The target is a beta-barrel domain-containing protein from a legume of the indigoferoid/millettioid clade, annotated as resembling the retrovirus-related Pol polyprotein of transposon TNT 1-94.

Target sequence: MAYDDDKQPESTVWYLDSGCSTHMTGRKDWFVRMQKVKNRKIKFADNSSLEAECSGRVALRGEDGREVVIEEVLYVPGLKTNLLSLGQLLQKGYVMKMENNGLSIFNQEGKEVIQAEISQNRTFKVVMEAVDHHCFTAAEEGNEWL

The starting design is a 63-residue minibinder: NEIEKKYLEVKKYVPKKDLKDFEKFYEKLKNKEISAVEFFFMAMQFALHGSGFKFELYFKDLQ

Modelled complex:
């Protein structure tokens, strides 16, 4: 299967990445809540750089209906791809299992939350969109929403 | 030490034709030119060609 995503907007594709230390997205509208971060520069392999503005929680649903809440995702204006940091997932207690050309990611409760297959480009990617629910802050004080 | 145990586990699934390149990446990890996460993610790509491949990775395996 060749990578040709005229029918899949790149804004919904998440790449599983081993080189970045932090999850990041350019989709501000996907955040459940955000807090500003100090100027945080993100450097990419092509020598370009962008600055993260916020860090927050993103709730996602895959094409298979599985849902995951990803914490501490950087909002990076101008970023055209969505990156899941494998290192950050592992550090947070997620488990990765490789089997039969597939990658499954399990949360701390042992529930499979992400499944990706290797593409012809030898990348792991998954289509996930923000969960459709009205999440709005009761306060903007940085407190956890309930 | 846990890294070496996990390296030996995944090596069992690397096809013979790819062993030279696989060992080159392990040398890079030992020389701290790549991270343990980077190494094991690339290692899984080598092992994906192996029949019966099953591999689990935990944070503790990176220490």
């Amino acid at each position: 299967m060749a990578y040709d995503d005229d029918k899949q907007p790149e804004s919904t594709v998440w790449y599983l990445d081993s080189g970045c230390s932090t999850h990041m997205t350019g989709r501000k509208d996907w955040f459940v809540r955000m807090q500003k971060v100090k100027n945080r520069k993100i450097k990419f392999a092509d020598n370009s750089s962008l600055e993260a503005e916020c860090s927050g929680r993103v709730a996602l649903r895959g094409e298979d209906g599985r849902e995951v809440v990803i914490e501490e995702v950087l909002y990076v204006p101008g970023l055209k791809t969505n990156l899941l940091s494998l290192g950050q997932l592992l550090q947070k207690g997620y488990v990765m299992k490789m089997e039969n050309n597939g990658l499954s990611i399990f949360n701390q409760e042992g529930k499979e939350v992400i499944q990706a297959e290797i593409s012809q480009n030898r990348t792991f990617k998954v289509v996930m969109e923000a969960v459709d629910h009205h999440c709005f802050t009761a306060a903007e004080e940085g407190n956890e929403w309930l | 030490n846990e890294i070496e145990k996990k390296y030996l586990e995944v090596k069992k699934y690397v096809p013979k034709k790819d062993l030279k390149d696989f060992e080159k990446f392990y040398e890079k990890l030992k020389n701290k030119e790549i991270s343990a996460v980077e190494f094991f993610f690339m290692a899984m790509q080598f092992a994906l060609h192996g029949s019966g491949f099953k591999f689990e990775l935990y944070f503790k395996d990176l220490q």

Every structure and outcome here is a computer prediction, and binding has not been measured.

The binder's third helix lies across the target, with V37, E38 and F41 near target S18, and M44 and L48 against target M98. Binder Q45 hydrogen-bonds to the backbone of target R122. A short binder strand pairs with the target's, F55 to M98 and L57 to M96, and the tail puts F59 against target L90 and Q91.

## Positions 44, 48 and 54

What does M44A/L48F/K54F do to the starting design? It ranks worse. A44 still touches target M98 and F54 still meets target E99, while F48 trades target I118 for N100 and N101. Less nonpolar packing could be the cost, but the replacements are not tested separately.

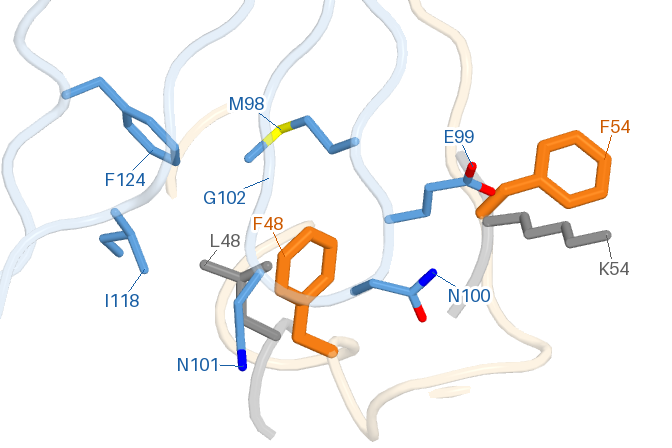
L48F and K54F near target M98, E99, N100, N101 and I118, with old side chains gray, new ones orange and target residues blue. Only one of the repeated predictions is pictured each time, with dashes for its possible hydrogen bonds; the text counts only contacts that most of the models share.

## Valine at 44

Does M44V make a difference? The ranking stays about level, and the starting design is kept. Valine still packs against target M98, although binder L48 loses that contact. A shorter nonpolar side chain seems adequate here.

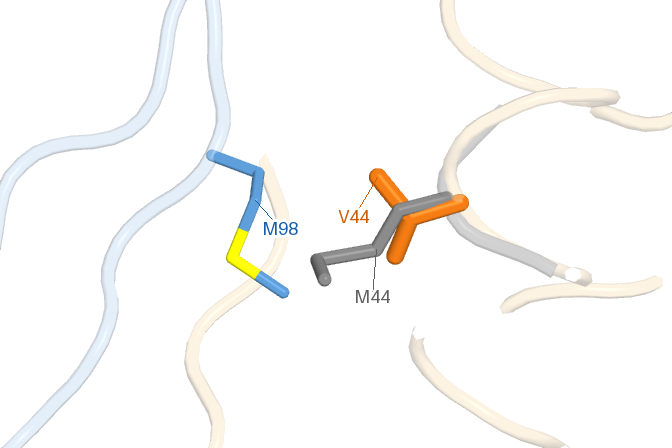
M44V beside target M98.

## Leucine on the strand

How does E56L fare? The modelled interaction gets weaker. Leucine touches target K97 and E99, and the binder shifts: H49 and F53 reach target N101 and N100, while V37 and E38 give up contacts around target S18. Glutamate's negative charge probably suits the neighbouring lysine better.

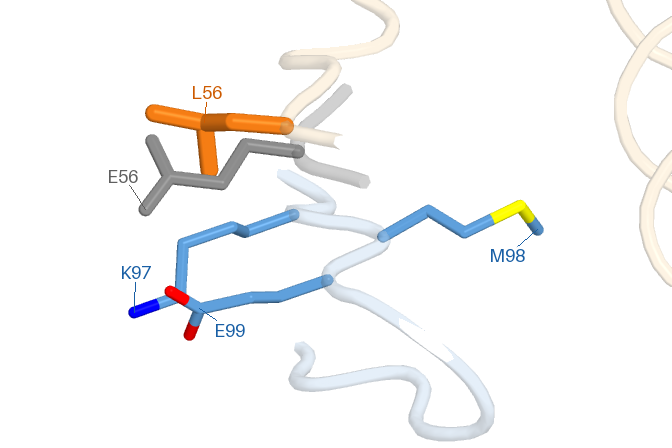
E56L near target K97, M98 and E99, with the old binder laid onto the new pose.

## The middle of the helix

What follows from F41L/M44E/Q45M? The design is far less likely to bind, by the model, which cannot place it reliably. Together the replacements shrink the side chain against target L86 and F124, put a charge by M98 and remove the group that bonds to R122. Any of these could contribute.

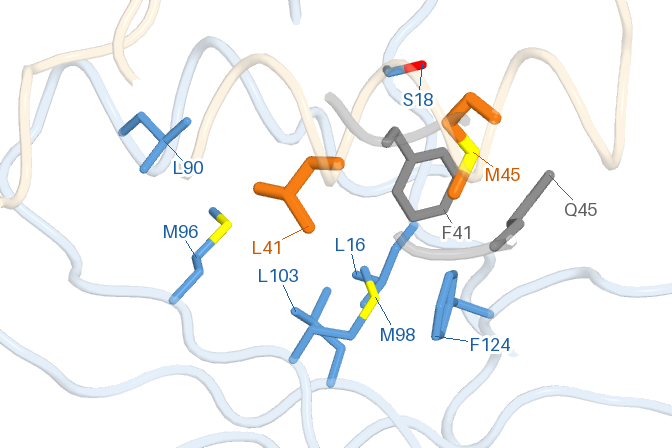
F41L and Q45M among target S18, M98, L103 and F124.

## Tryptophan in the tail

What about F59W? The modelled interface improves, making this the best design so far. Tryptophan meets the same target residues, L90 and Q91, while binder L62 leaves L90. The larger ring plausibly covers this part of the target helix more fully.

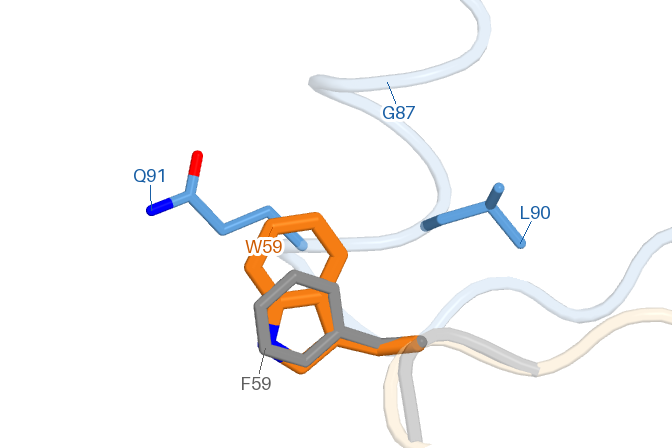
F59W beside target G87, L90 and Q91.

## Glutamate at 44

With W59 in place, what does M44E do alone? The design ranks far worse and has no dependable placement. Methionine rests on target M98, and burying a charge against that nonpolar side chain is probably costly. This replacement could by itself account for the F41L/M44E/Q45M result.

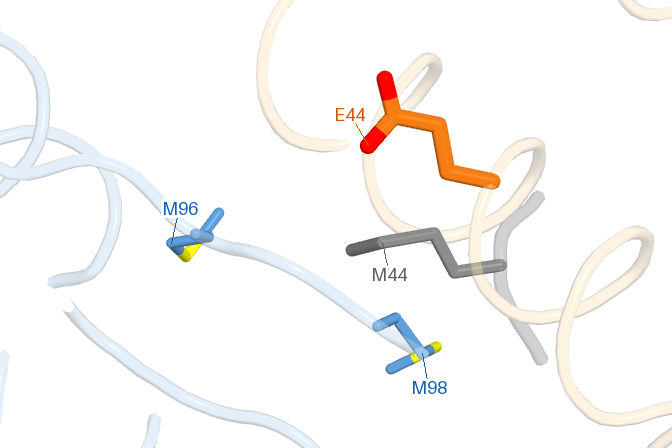
M44E near target M96 and M98, with the variant laid onto the earlier design's pose.

## Helix, strand and tail

How does F41L/L57E/W59F compare? The modelled interface deteriorates sharply, leaving the binder's position uncertain. The design gives up the helpful tryptophan and brings a charge to where L57 packs on target L90 and M96. That charge is a likely culprit, though the share of F41L is unknown.

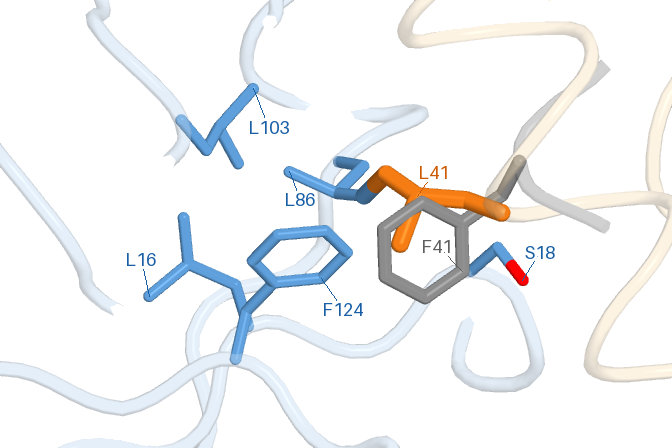
F41L near target L16, S18, L86, L103 and F124.

## Entering the strand

Where does F53P/K54Y/E56A lead? It ranks far worse, with no convincing arrangement on the target. In the best design so far, F53 lies on target M98, K54 only grazes the target, and E56 forms a salt bridge with target K97. Alanine cannot make that bridge, and proline may distort the approach to the strand.

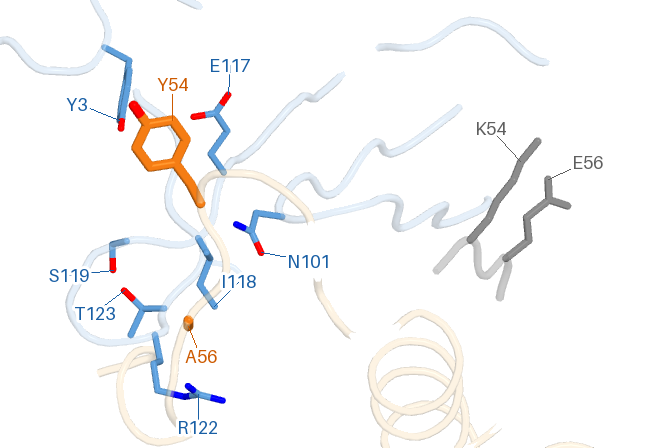
K54Y and E56A laid onto the earlier design's pose, with target N101, I118, S119 and R122 among the residues drawn.

## Positions 37, 48 and 56

What is the effect of V37Y/L48A/E56D? Binding becomes less likely, by the model. Y37 loses target L86, A48 loses target M98, and the shorter D56 touches target K97 without a salt bridge. New backbone hydrogen bonds to target N100 and N101 apparently do not compensate.

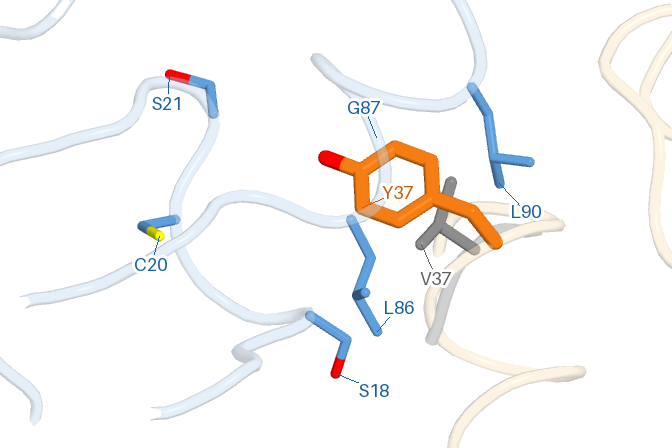
V37Y near target S18, L86, G87 and L90.

## Histidine, tyrosine and lysine

How does Q45H/L48Y/Y58K perform? The modelled interaction gets stronger, and this becomes the best design so far. H45 keeps the hydrogen bond to the target R122 backbone and adds packing on R122 and F124. Y48 touches target N101 and I118, and K58 stays on target V95. A ring that both packs and bonds at 45 is a plausible cause, but the credit belongs to the set.

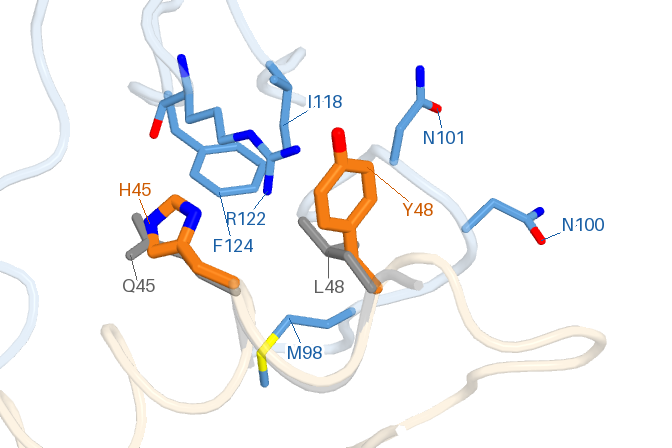
L48Y and Q45H near target N101, I118, R122 and F124.

## Asparagine at 37

What happens with V37N? The design ranks far worse. Valine sits against target S18, L86 and G87, whereas asparagine loses L86 and only brushes S18, G87 and L90. The spot appears to favor a compact nonpolar side chain, which also fits tyrosine's earlier loss of L86.

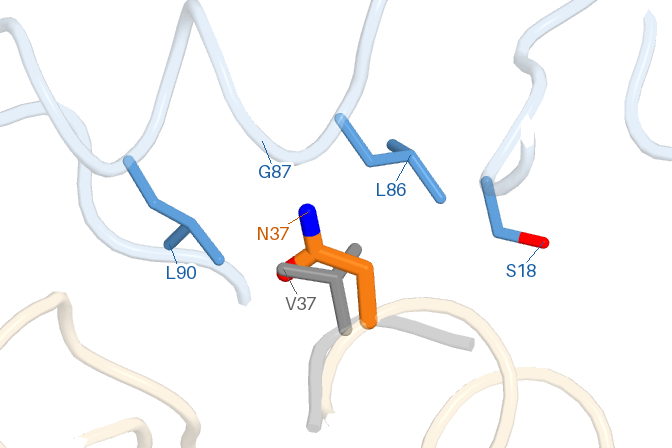
V37N among target S18, L86, G87 and L90.

## Positions 38, 53 and 58

What does E38P/F53I/K58R bring? The modelled interaction gets much weaker. P38 keeps target S18 but loses G19. I53 hardly reaches target M98 and lacks the backbone hydrogen bond that F53 now makes with target N100. R58 still meets target V95, so suspicion falls on the lost ring and the helix proline.

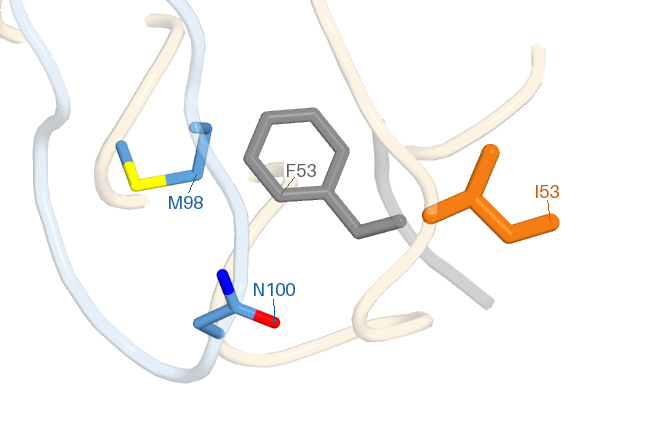
F53I beside target M98 and N100.

## Positions 41, 46 and 50

How does F41S/F46L/G50S turn out? It ranks better and takes over as the best design so far. S41 gives up packing on target S18, L86 and F124 and hydrogen-bonds to the R122 backbone. Binder H45 switches its bonding to the backbone of target S119 and T123, and binder M42 gains contact with R122. L46 makes no lasting contact, and S50 just skims target N100. The smaller residue at 41 may let the helix settle against this target segment, though it is not tested alone.

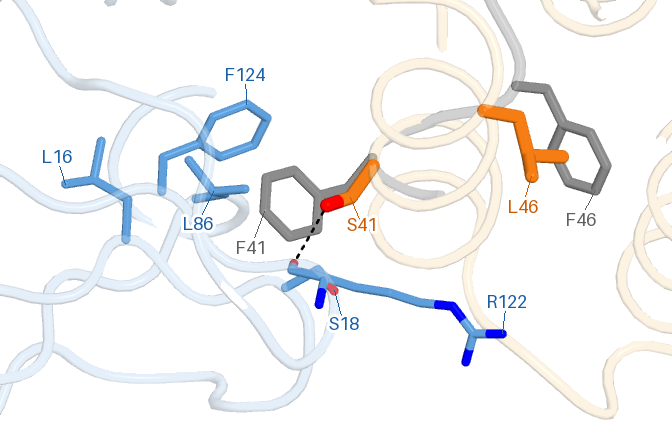
F41S and F46L, with target L16, S18, L86, R122 and F124.

## Positions 48, 57 and 59

What comes of Y48R/L57A/W59F? The modelled interface deteriorates greatly. Y48 touches target M98, N101 and I118, but arginine retains only I118. A57 keeps its backbone pairing with target M96 yet no longer reaches L90, where the tail's ring also shrinks. Binder E56 loses its salt bridge too. Thinner cover over the nonpolar patches probably contributes.

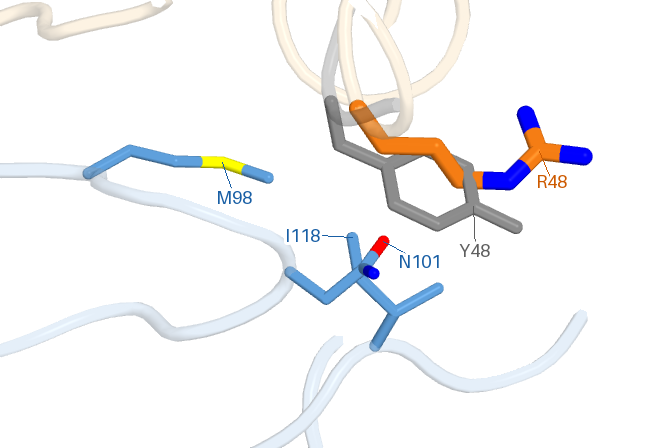
Y48R near target M98, N101 and I118.

## Positions 48, 55 and 58

And Y48L/F55Y/K58L? This design is less likely to bind, by the model. L48 holds target I118 but loses M98 and N101. Y55 preserves the backbone pairing and L58 still touches target V95, while the bridge from binder E56 to target K97 disappears. Either loss could explain the drop.

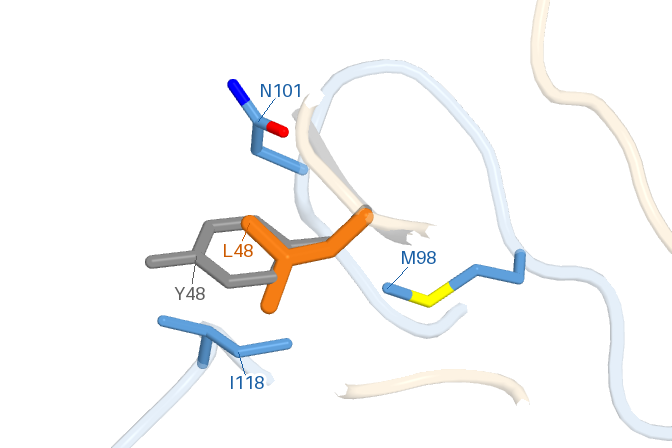
Y48L near target M98, N101 and I118.

## Along the helix face

What does E38D/H45F/Y48W change? The design ranks worse. D38 gains a hydrogen bond to target S18, and W48 loses target N101. F45 packs much as histidine does but cannot bond to target S119 and T123, and binder S41 loses its bond to R122. This suggests that position 45 benefits from polar atoms as well as a ring.

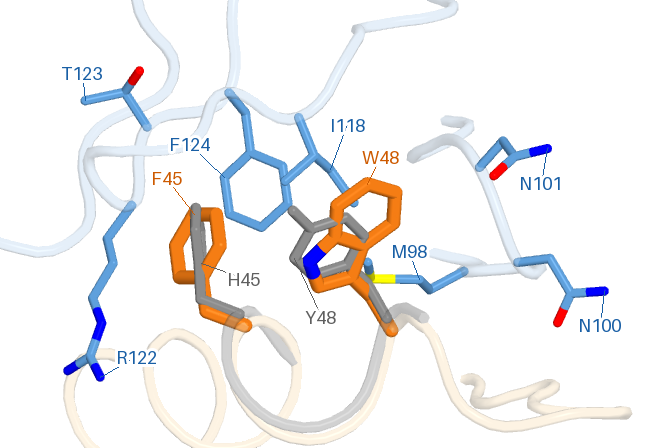
H45F and Y48W near target M98, I118, R122, T123 and F124.

## What the target wants

The best design overall carries F41S/Q45H/F46L/L48Y/G50S/Y58K/F59W. It ranks far better than the start, and its predicted interface is confident.

Final sequence: NEIEKKYLEVKKYVPKKDLKDFEKFYEKLKNKEISAVEFFSMAMHLAYHSSGFKFELKWKDLQ

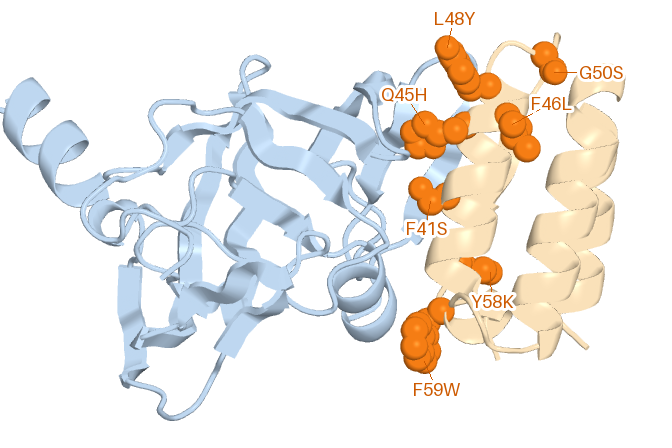
The final complex, with the target pale blue, the binder pale orange and side chains that differ from the start as orange spheres.

The predictions favor a binder helix with a compact nonpolar residue at 37 against target L86 and G87, and methionine or valine at 44 against target M98. They also favor S41 and H45 bonding to the target backbone between S119 and T123, with Y48 spanning target M98, N101 and I118, although these replacements arrive in groups.

Beside the helix, the preferred arrangement has binder F53 on target M98, backbone pairing through 55 and 57, and glutamate at 56 opposite target K97. Binder L57 and W59 cover target L90.

The clearest things to avoid, each tested alone, are glutamate at 44, asparagine at 37 and leucine at 56. Grouped replacements also caution against proline at 38 or 53, a charged or very small residue at 57, and removing the hydrogen-bonding groups at 45.